# Substitutions in an antibody Fv against a Pseudomonas CdiI domain protein

The target is a CdiI immunity protein domain-containing protein from Pseudomonas.

Target sequence: MNTEFPELHDFFGAYFHQDWSAEHESAEQVLEAFLAESDVEILKAVQQELSILLGKKKNELELKEYLLKELSCYYSYWNTWEAGEVWLRHIASRLNFTIDSLC

Starting antibody Fv: VH: EVQLVQSGAEVKKPGSSVKVSCKASGGSFRNSTFSWVRQAPGQGLEWMGAIIPIYDETNYAQKFQGRVTITADESTSTAYMELSSLRSEDTAVYYCARGYIFPWGIIYWGQGTLVTVSS VL: NFMLTQPHSVSESPGKTVTISCTRSSGSTRIALVQWYQQRPGSAPTTVILEADYRPSGVPDRFSGSIDSSSNSASLTISGLKTEDEADYYCQSADFSTDRGIFGGGTKLTVL

This is the structural model for those sequences.
Amino acid sequence: MNTEFPELHDFFGAYFHQDWSAEHESAEQVLEAFLAESDVEILKAVQQELSILLGKKKNELELKEYLLKELSCYYSYWNTWEAGEVWLRHIASRLNFTIDSLC
Amino acid sequence: EVQLVQSGAEVKKPGSSVKVSCKASGGSFRNSTFSWVRQAPGQGLEWMGAIIPIYDETNYAQKFQGRVTITADESTSTAYMELSSLRSEDTAVYYCARGYIFPWGIIYWGQGTLVTVSS
Amino acid sequence: NFMLTQPHSVSESPGKTVTISCTRSSGSTRIALVQWYQQRPGSAPTTVILEADYRPSGVPDRFSGSIDSSSNSASLTISGLKTEDEADYYCQSADFSTDRGIFGGGTKLTVL
């Protein structure tokens, strides 16, 4: 569906799909599963696309809509995170740590 | 291995400026956040500001707004912090610190640079 | 901006467990992204916990971090306490609205 960020779309759609909470106890467990299951080239591709998305500086309303409608992310991050940008920066940090440990 | 090596100690007079360098090796320089954190004698850590080179984006603590300038030179893999209008209260150890592109935290610390401001 | 409050000092015996708290001052948002740094006397700080509970490579697994949303606090827990753990410990977070870093006041850990 999303041609600009295909790897982010695959990540969010597969891991944060409509029924994600039936499969995992928390969003952090979902993220940990992705980091553990993916080879480093997938992690690098997601990292690169996420950096580009964050660099676009979408405001909170734009980002919330974009995550759901364009990236198929069904996680209600606002119940835990101050803003979508803060949650995405967290993912970027975890990606950085994981990629660094594999290289 | 990732390393941060800072310039040597300096003694300055009130009213002058100091510019501390921080040479980074290892990792991707432009994909990092470089922060400056100081510690006055017997005191805690105080965040001064940071730069994200890939976005050419800087943020400064309100306390230092107008007196601090943080820059980065990718060609030499060196970050800089310049503090102007020095006062005796600026006597401290100044640390450069490195995180990844969007970390809220610091992974690697420089060795520190003592700046003494005295008349 | 918000403030991060830490106890001034804590002490405990070798082999025991100590917990150091870091409480975010009131506001509309909850504590989530907290880092922990260790500073031994005369040395530069080192990082022991990132992002509330992530332990960087090389940090002993007896160091752990957690969040308690009900008290709006983060905790650093050190089990199997060793004399080399005697240090100052700082929590740190960022004010998202300004992208400014904020440090707690630091906690001196004494290992008796």
């Amino acid at each position: 569906m999303n041609t600009e960020f295909p790897e982010l779309h695959d990540f969010f759609g597969a891991y944060f799909h409509q029924d994600w909470s039936a499969e995992h106890e928390s969003a952090e467990q979902v993220l940990e599963a992705f980091l553990a299951e993916s080879d480093v080239e997938i992690l690098k591709a997601v990292q690169q696309e996420l950096s580009i998305l964050l660099g676009k500086k979408k405001n909170e309303l734009e980002l919330k809509e974009y995550l759901l409608k364009e990236l198929s992310c069904y996680y209600s991050y606002w119940n835990t995170w101050e803003a979508g940008e803060v949650w995405l920066r967290h993912i970027a940090s975890r990606l950085n740590f994981t990629i660094d440990s594999l290289c | 291995e990732v390393q941060l090596v800072q310039s040597g100690a300096e003694v300055k007079k009130p009213g002058s400026s100091v510019k501390v360098s921080c040479k980074a090796s290892g990792g991707s320089f432009r994909n990092s956040t470089f922060s400056w954190v100081r510690q006055a004698p017997g005191q805690g850590l105080e965040w001064m500001g940071a730069i994200i080179p890939i976005y050419d984006e800087t943020n400064y603590a309100q306390k230092f707004q107008g007196r601090v300038t943080i820059t980065a030179d990718e060609s030499t893999s060196t970050a800089y912090m310049e503090l102007s209008s020095l006062r005796s209260e600026d006597t401290a150890v100044y640390y450069c610190a490195r995180g990844y592109i969007f970390p809220w935290g610091i992974i690697y610390w420089g060795q520190g640079t003592l700046v003494t401001v005295s008349s | 901006n918000f403030m991060l409050t830490q106890p001034h000092s804590v002490s405990e015996s070798p082999g025991k467990t100590v917990t150091i708290s870091c409480t975010r001052s009131s506001g509309s948002t909850r504590i989530a992204l907290v880092q922990w740094y260790q500073q031994r006397p005369g040395s530069a700080p080192t990082t022991v916990i990132l992002e509330a509970d992530y332990r960087p490579s090389g940090v002993p697994d007896r160091f752990s971090g957690s969040i308690d949303s009900s008290s709006n606090s983060a905790s650093l827990t050190i089990s199997g306490l060793k004399t080399e753990d005697e240090a100052d410990y700082y929590c740190q977070s960022a004010d998202f609205s300004t992208d400014r870093g904020i440090f707690g006041g630091g906690t001196k850990l004494t290992v008796l």

The site is mostly helical, with Val86 and Phe97 offering hydrophobic surface among charged residues such as Lys57, Arg89 and Asp100. Target residues carry no prefix, while H: and L: mark the antibody's heavy and light chains, each numbered sequentially. Every structure and outcome here is a computational prediction, with nothing measured. Each step is compared with the working design, the best variant up to that point.

## Step 1: L:p.Leu33Tyr

L:p.Leu33Tyr, in CDR-L1, is predicted to weaken binding. The leucine rests against Val86, whereas the tyrosine variant cannot be placed reliably on the target. The larger ring may not fit here, and leucine stays.

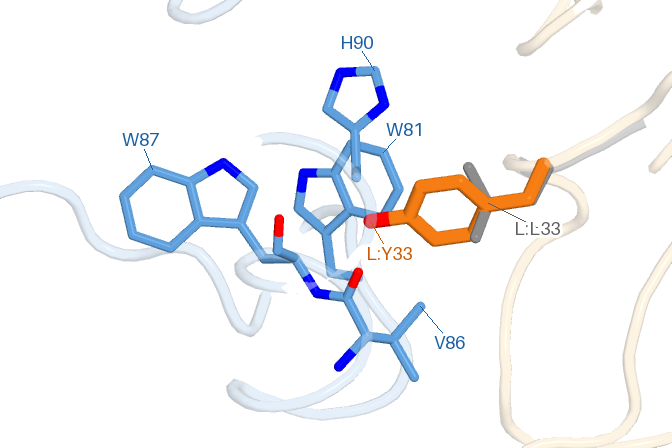
L:p.Leu33Tyr is overlaid on the earlier pose near Trp81, Val86 and His90, with the old side chain gray, the new one orange and target residues blue. These views use one predicted model apiece and draw its polar contacts as dashes; the discussion ignores those that don't recur across predictions.

## Step 2: H:p.Tyr100Ser

In CDR-H3, H:p.Tyr100Ser underperforms in silico. Tyrosine lies against Asn96, Phe97 and Asp100 and hydrogen-bonds to the last. The variant's pose is uncertain, but serine is probably too small to cover that surface.

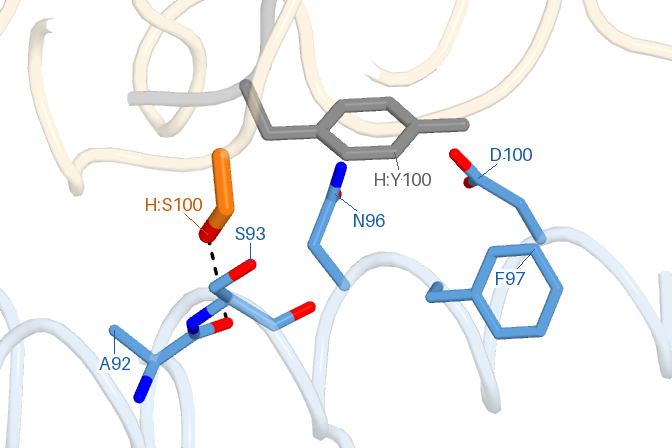
H:p.Tyr100Ser is shown with Asn96, Phe97 and Asp100.

## Step 3: L:p.Ala32Lys

Predicted affinity is lower with L:p.Ala32Lys. This CDR-L1 alanine has no stable contact to lose, and lysine yields no dependable pose. A long, positively charged side chain may suit the spot poorly, though no contacts confirm this.

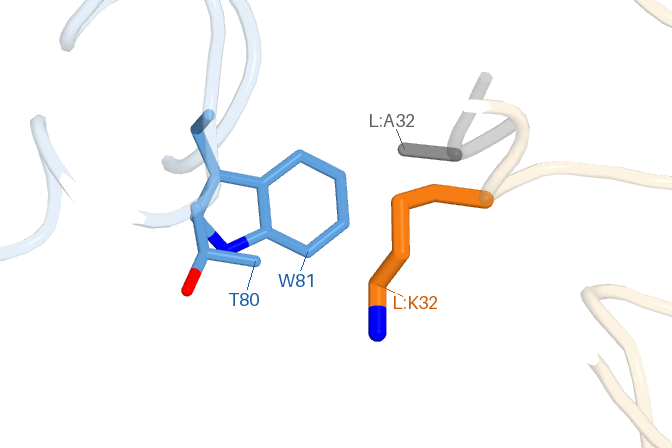
L:p.Ala32Lys appears beside Thr80 and Trp81.

## Step 4: H:p.Tyr108His

H:p.Tyr108His, in CDR-H3, is predicted to be deleterious. The tyrosine only grazes Asp100 and the variant's placement is unresolved, so the contacts do not explain the loss. The starting Fv remains the working design.

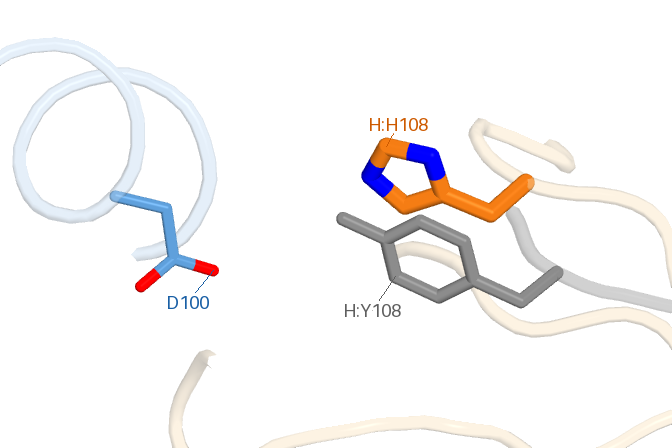
H:p.Tyr108His is drawn with Asp100.

## Step 5: L:p.Ala32Gln

L:p.Ala32Gln is predicted to strengthen binding greatly. Where alanine makes no lasting contact, glutamine lies against Trp81 and hydrogen-bonds to the backbone of Thr80 and Glu82.

A neutral amide can both donate and accept hydrogen bonds, which suits the exposed backbone of a loop. Given the result with lysine, this chemistry probably matters more than length alone. Glutamine joins the working design.

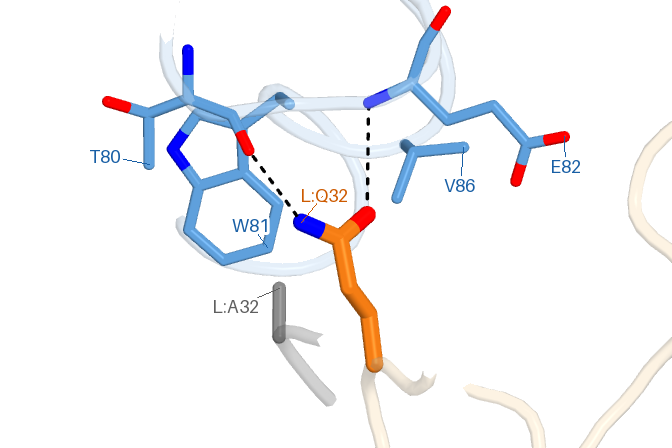
L:p.Ala32Gln is shown with Thr80, Trp81 and Glu82.

## Step 6: H:p.Tyr100His

With H:p.Tyr100His, predicted affinity is much lower. Histidine maintains none of tyrosine's contacts with Asn96, Phe97 and Asp100. Like serine, it is smaller and offers less nonpolar surface, suggesting that this patch needs a broad hydrophobic ring.

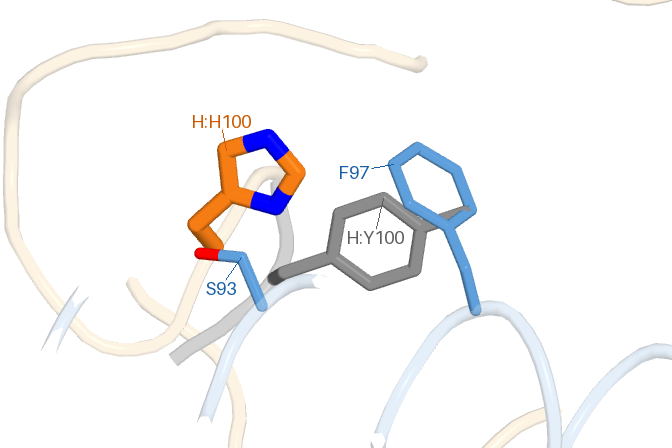
H:p.Tyr100His appears near Ser93 and Phe97, with the old binder overlaid on the new pose.

## Step 7: H:p.Ile101Asp and H:p.Gly105Leu

The CDR-H3 pair H:p.Ile101Asp and H:p.Gly105Leu far outperforms the working design in silico. Isoleucine only brushes Ser51. Aspartate sits against Ala92 and Ser93, hydrogen-bonds to Asn96 and the Ser93 backbone, and bonds to Arg89 through its own backbone. Leucine reaches Phe97, where glycine has no consistent partner.

The pose also shifts. H:Tyr55 settles against Ser51, Leu54 and Arg89 but loses its bond to the Ser51 backbone, H:Phe102 leaves Leu54, and L:Gln32 releases the Glu82 backbone. New polar bonds and hydrophobic burial could both contribute, so neither substitution can take the credit alone. Both are carried forward.

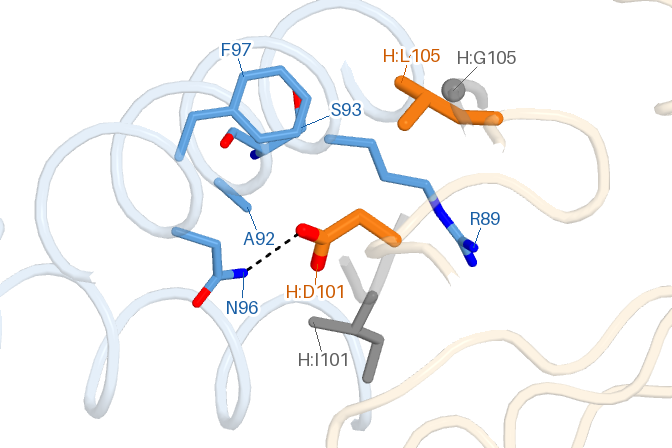
H:p.Ile101Asp and H:p.Gly105Leu are shown with Arg89, Ser93, Asn96 and Phe97, with the old binder overlaid on the new pose.

## Step 8: L:p.Tyr54Asn

L:p.Tyr54Asn, in CDR-L2, is predicted to be neutral. Ring contacts with Arg94 and Phe97 give way to a hydrogen bond with Arg94, while H:Tyr100 and H:Ile107 also lose touch with Phe97. The new bond may offset the lost packing. The working design keeps tyrosine.

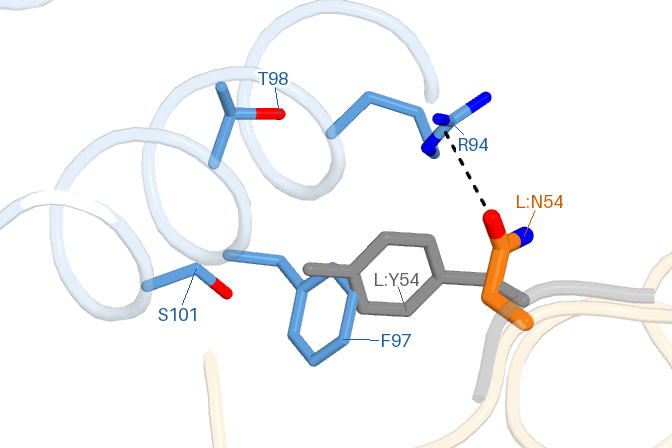
L:p.Tyr54Asn is drawn beside Arg94 and Phe97.

## Step 9: H:p.Phe102Tyr

H:p.Phe102Tyr is predicted to be severely damaging. This CDR-H3 phenylalanine nestles among Val86, Arg89 and His90. Tyrosine hydrogen-bonds to the backbone of Val86 and His90 but gives up the nonpolar contact with Val86. Burying a hydroxyl means stripping away its water, which may cost more here than the new bonds repay.

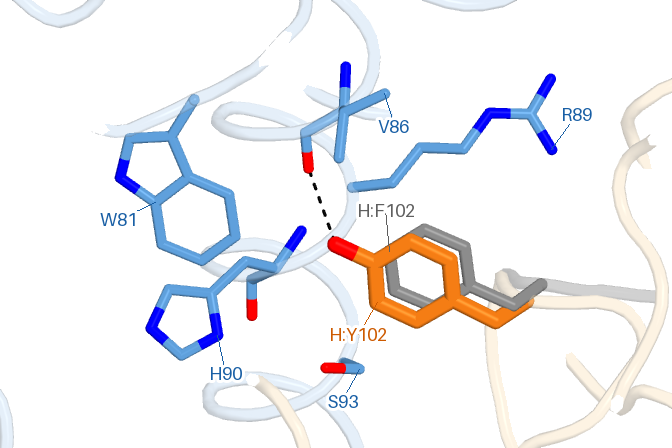
H:p.Phe102Tyr appears among Val86, Arg89 and His90.

## Step 10: H:p.Glu57Asp

In CDR-H2, H:p.Glu57Asp is predicted to weaken binding sharply. Glutamate forms salt bridges with Lys57 and Arg89, despite the like charge of nearby Glu85. Aspartate holds no stable contact, and H:Tyr55 loses its packing against Ser51 and Arg89.

A new bridge from L:Asp99 to Arg89 and packing of L:Glu51 against His90 do not compensate. Aspartate has the same charge but is one carbon shorter, so reach appears decisive.

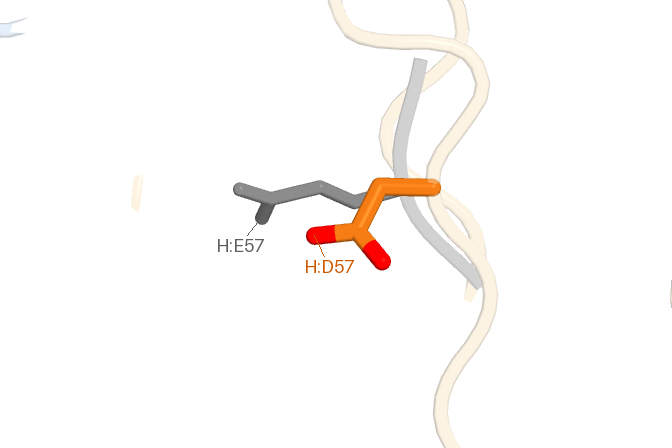
H:p.Glu57Asp is shown with the old binder overlaid on the new pose and no target residue near enough to draw.

## Step 11: H:p.Tyr100Phe

H:p.Tyr100Phe is predicted to be beneficial. The ring still covers Asn96, Phe97 and Asp100, and although the hydroxyl's bond to Asp100 disappears, H:Tyr108 now supplies one. Together with the serine and histidine results, this points to the hydrophobic ring as the useful part. Phenylalanine enters the working design.

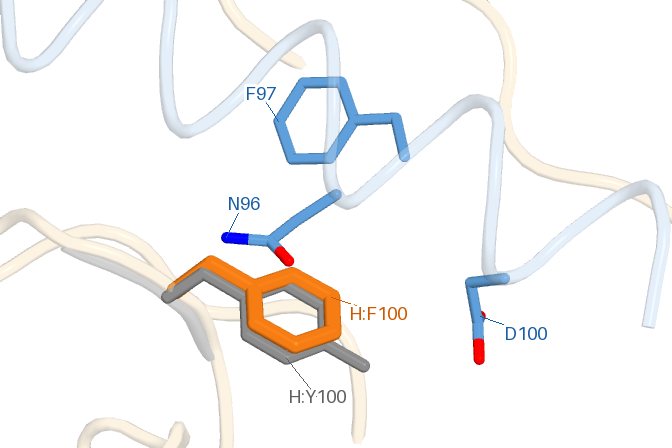
H:p.Tyr100Phe is drawn with Asn96, Phe97 and Asp100.

## Step 12: L:p.Tyr54Arg

L:p.Tyr54Arg underperforms in silico. Arginine gains a salt bridge to Glu32 and still touches Arg94, but it loses Phe97 and puts a positive charge beside that of Arg94. H:Leu105 also leaves Phe97, and H:Asn31 loses its bonds to Gln47 and Asn96. Since uncharged asparagine is tolerated here, repulsion is a plausible contributor.

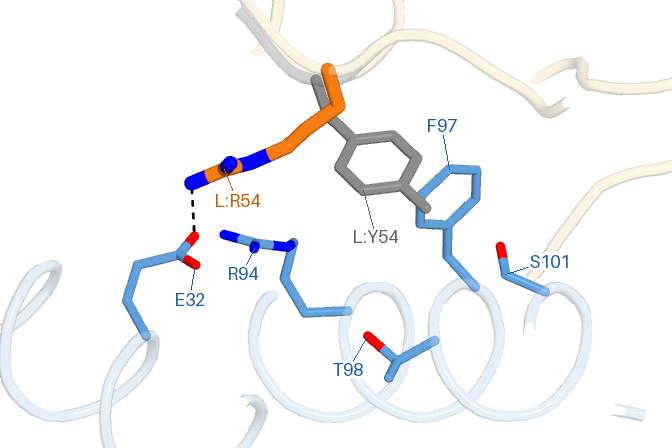
L:p.Tyr54Arg appears with Glu32, Arg94 and Phe97.

## Step 13: H:p.Tyr55Ala and L:p.Tyr54Thr

Predicted affinity is far lower when H:p.Tyr55Ala and L:p.Tyr54Thr are combined. H:Tyr55, in CDR-H2, lies against Ser51, Leu54 and Arg89, while L:Tyr54 meets Arg94 and Phe97. Without the two rings, no reliable pose emerges. Lost packing is a likely cause, but the blame cannot be apportioned between them.

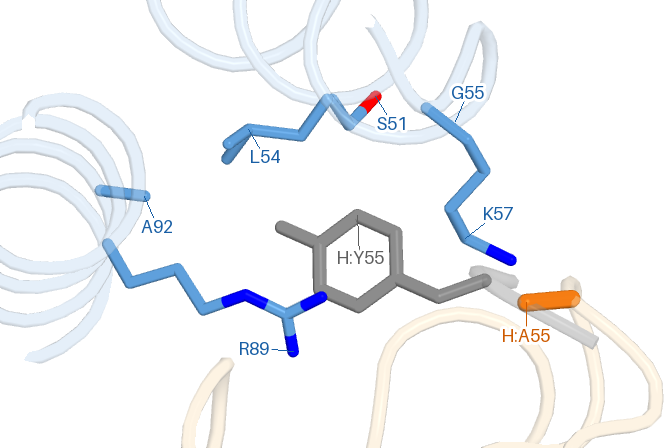
H:p.Tyr55Ala is overlaid on the earlier pose near Ser51, Leu54 and Arg89.

## Step 14: H:p.Ile54Leu and H:p.Asp101Thr

Together, H:p.Ile54Leu and H:p.Asp101Thr are predicted to be strongly deleterious. In CDR-H2, isoleucine rests on Ser51, which leucine only skims. Threonine keeps the backbone bond to Arg89 and touches Arg89 and Ala92, but lacks aspartate's bonds to Ser93 and Asn96.

H:Asn31 also loses its hydrogen bonds, while H:Tyr55 rearranges and L:Asp99 gains a bridge to Arg89. The thinner polar network around Asn96 may be responsible, although neither substitution is tested alone.

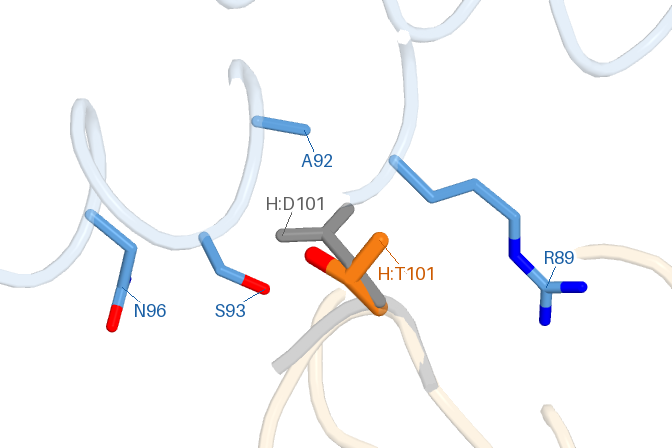
H:p.Asp101Thr is shown with Arg89, Ala92, Ser93 and Asn96.

## Step 15: H:p.Tyr55Phe

H:p.Tyr55Phe is predicted to be tolerated, with no clear gain. Phenylalanine preserves the packing against Ser51, Leu54 and Arg89, and its backbone still bonds to Lys57. The hydroxyl seems dispensable, but the working design is left as it is.

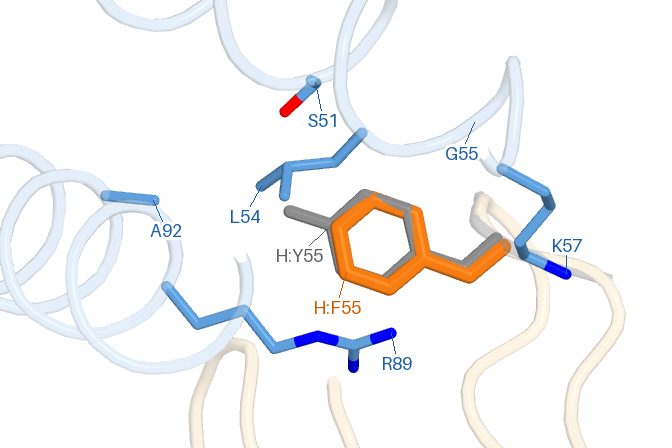
H:p.Tyr55Phe appears among Ser51, Leu54, Lys57 and Arg89.

## Step 16: L:p.Thr29Ser

L:p.Thr29Ser, in CDR-L1, leaves predicted affinity about the same. Threonine leans against Glu82, whereas serine hydrogen-bonds to it, apparently an even trade. Threonine is retained.

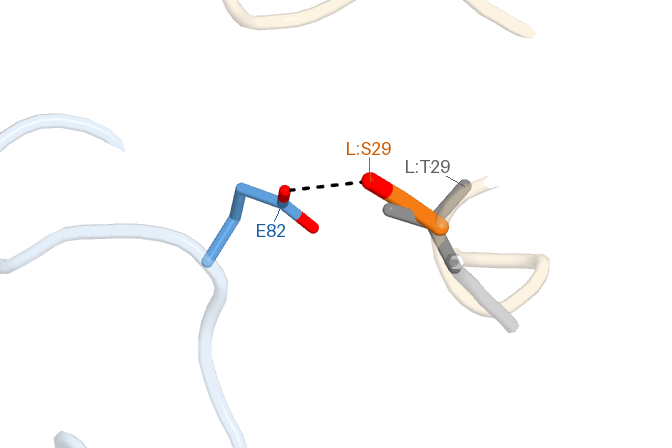
L:p.Thr29Ser is drawn beside Glu82.

## Step 17: H:p.Phe102Thr

H:p.Phe102Thr underperforms by a wide margin in silico. Threonine keeps contact with Arg89 but loses Val86 and His90. Elsewhere, H:Asn31 loses its hydrogen bonds and H:Glu57 no longer lies against Lys57. Taken with the tyrosine result, this suggests a need for a side chain that is both large and nonpolar.

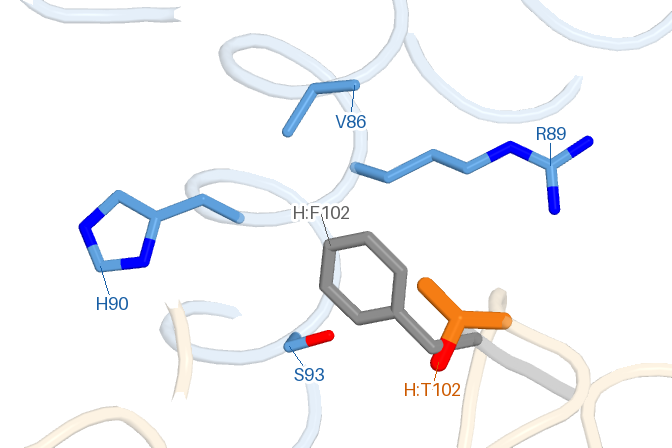
H:p.Phe102Thr is shown with Val86, Arg89 and His90.

## Step 18: H:p.Asn31Leu and L:p.Arg30Ser

The combination of H:p.Asn31Leu and L:p.Arg30Ser is predicted to be neutral. In CDR-H1, leucine trades hydrogen bonds with Gln47 and Asn96 for packing against Gln47. In CDR-L1, serine gives up arginine's faint contact with Asn79 and Thr80. The effects may be small or may cancel, and neither substitution is kept.

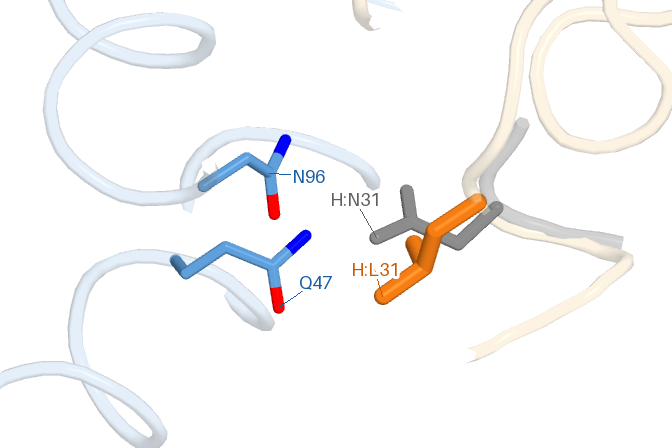
H:p.Asn31Leu appears with Gln47 and Asn96.

## The final design and what the target favors

The best design carries L:p.Ala32Gln, H:p.Ile101Asp, H:p.Gly105Leu and H:p.Tyr100Phe. Its interface is modelled with confidence, and its predicted affinity is far higher than that of the starting Fv.

Final sequence: VH: EVQLVQSGAEVKKPGSSVKVSCKASGGSFRNSTFSWVRQAPGQGLEWMGAIIPIYDETNYAQKFQGRVTITADESTSTAYMELSSLRSEDTAVYYCARGFDFPWLIIYWGQGTLVTVSS VL: NFMLTQPHSVSESPGKTVTISCTRSSGSTRIQLVQWYQQRPGSAPTTVILEADYRPSGVPDRFSGSIDSSSNSASLTISGLKTEDEADYYCQSADFSTDRGIFGGGTKLTVL

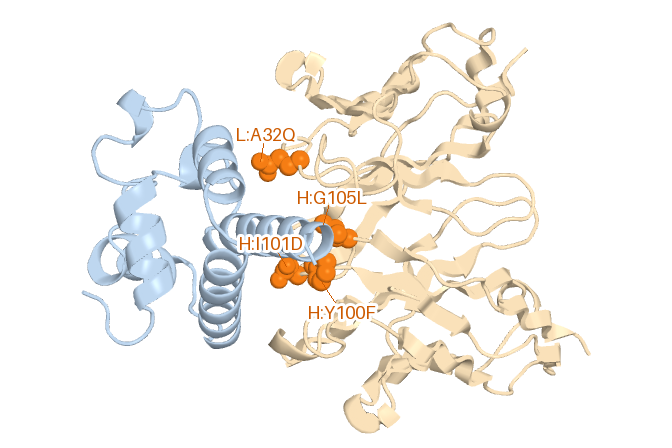
The whole final complex shows the target in pale blue and the binder in pale orange, with side chains that differ from the start as orange spheres.

The predictions favor nonpolar rings in CDR-H3: H:Phe102 against Val86, Arg89 and His90, and H:Phe100 against Phe97. They also favor H:Asp101 and H:Leu105 as a pair, the first bonding to Ser93 and Asn96 and the second adding cover for Phe97.

Around this core, the preference is for polar side chains long enough to meet their partners, with H:Glu57 reaching Lys57 and Arg89 and the neutral L:Gln32 reaching the Thr80 backbone. Either tyrosine or phenylalanine serves at H:55, and there is some latitude at L:29 and L:54.

The changes to avoid, according to the predictions, are smaller polar residues at H:100 or H:102, a hydroxyl on the H:102 ring, a shorter acid at H:57, tyrosine at L:33, histidine at H:108, and positive charge at L:32 or L:54. Against this target, an added hydrogen bond or salt bridge is no guarantee of higher predicted affinity when existing packing is lost.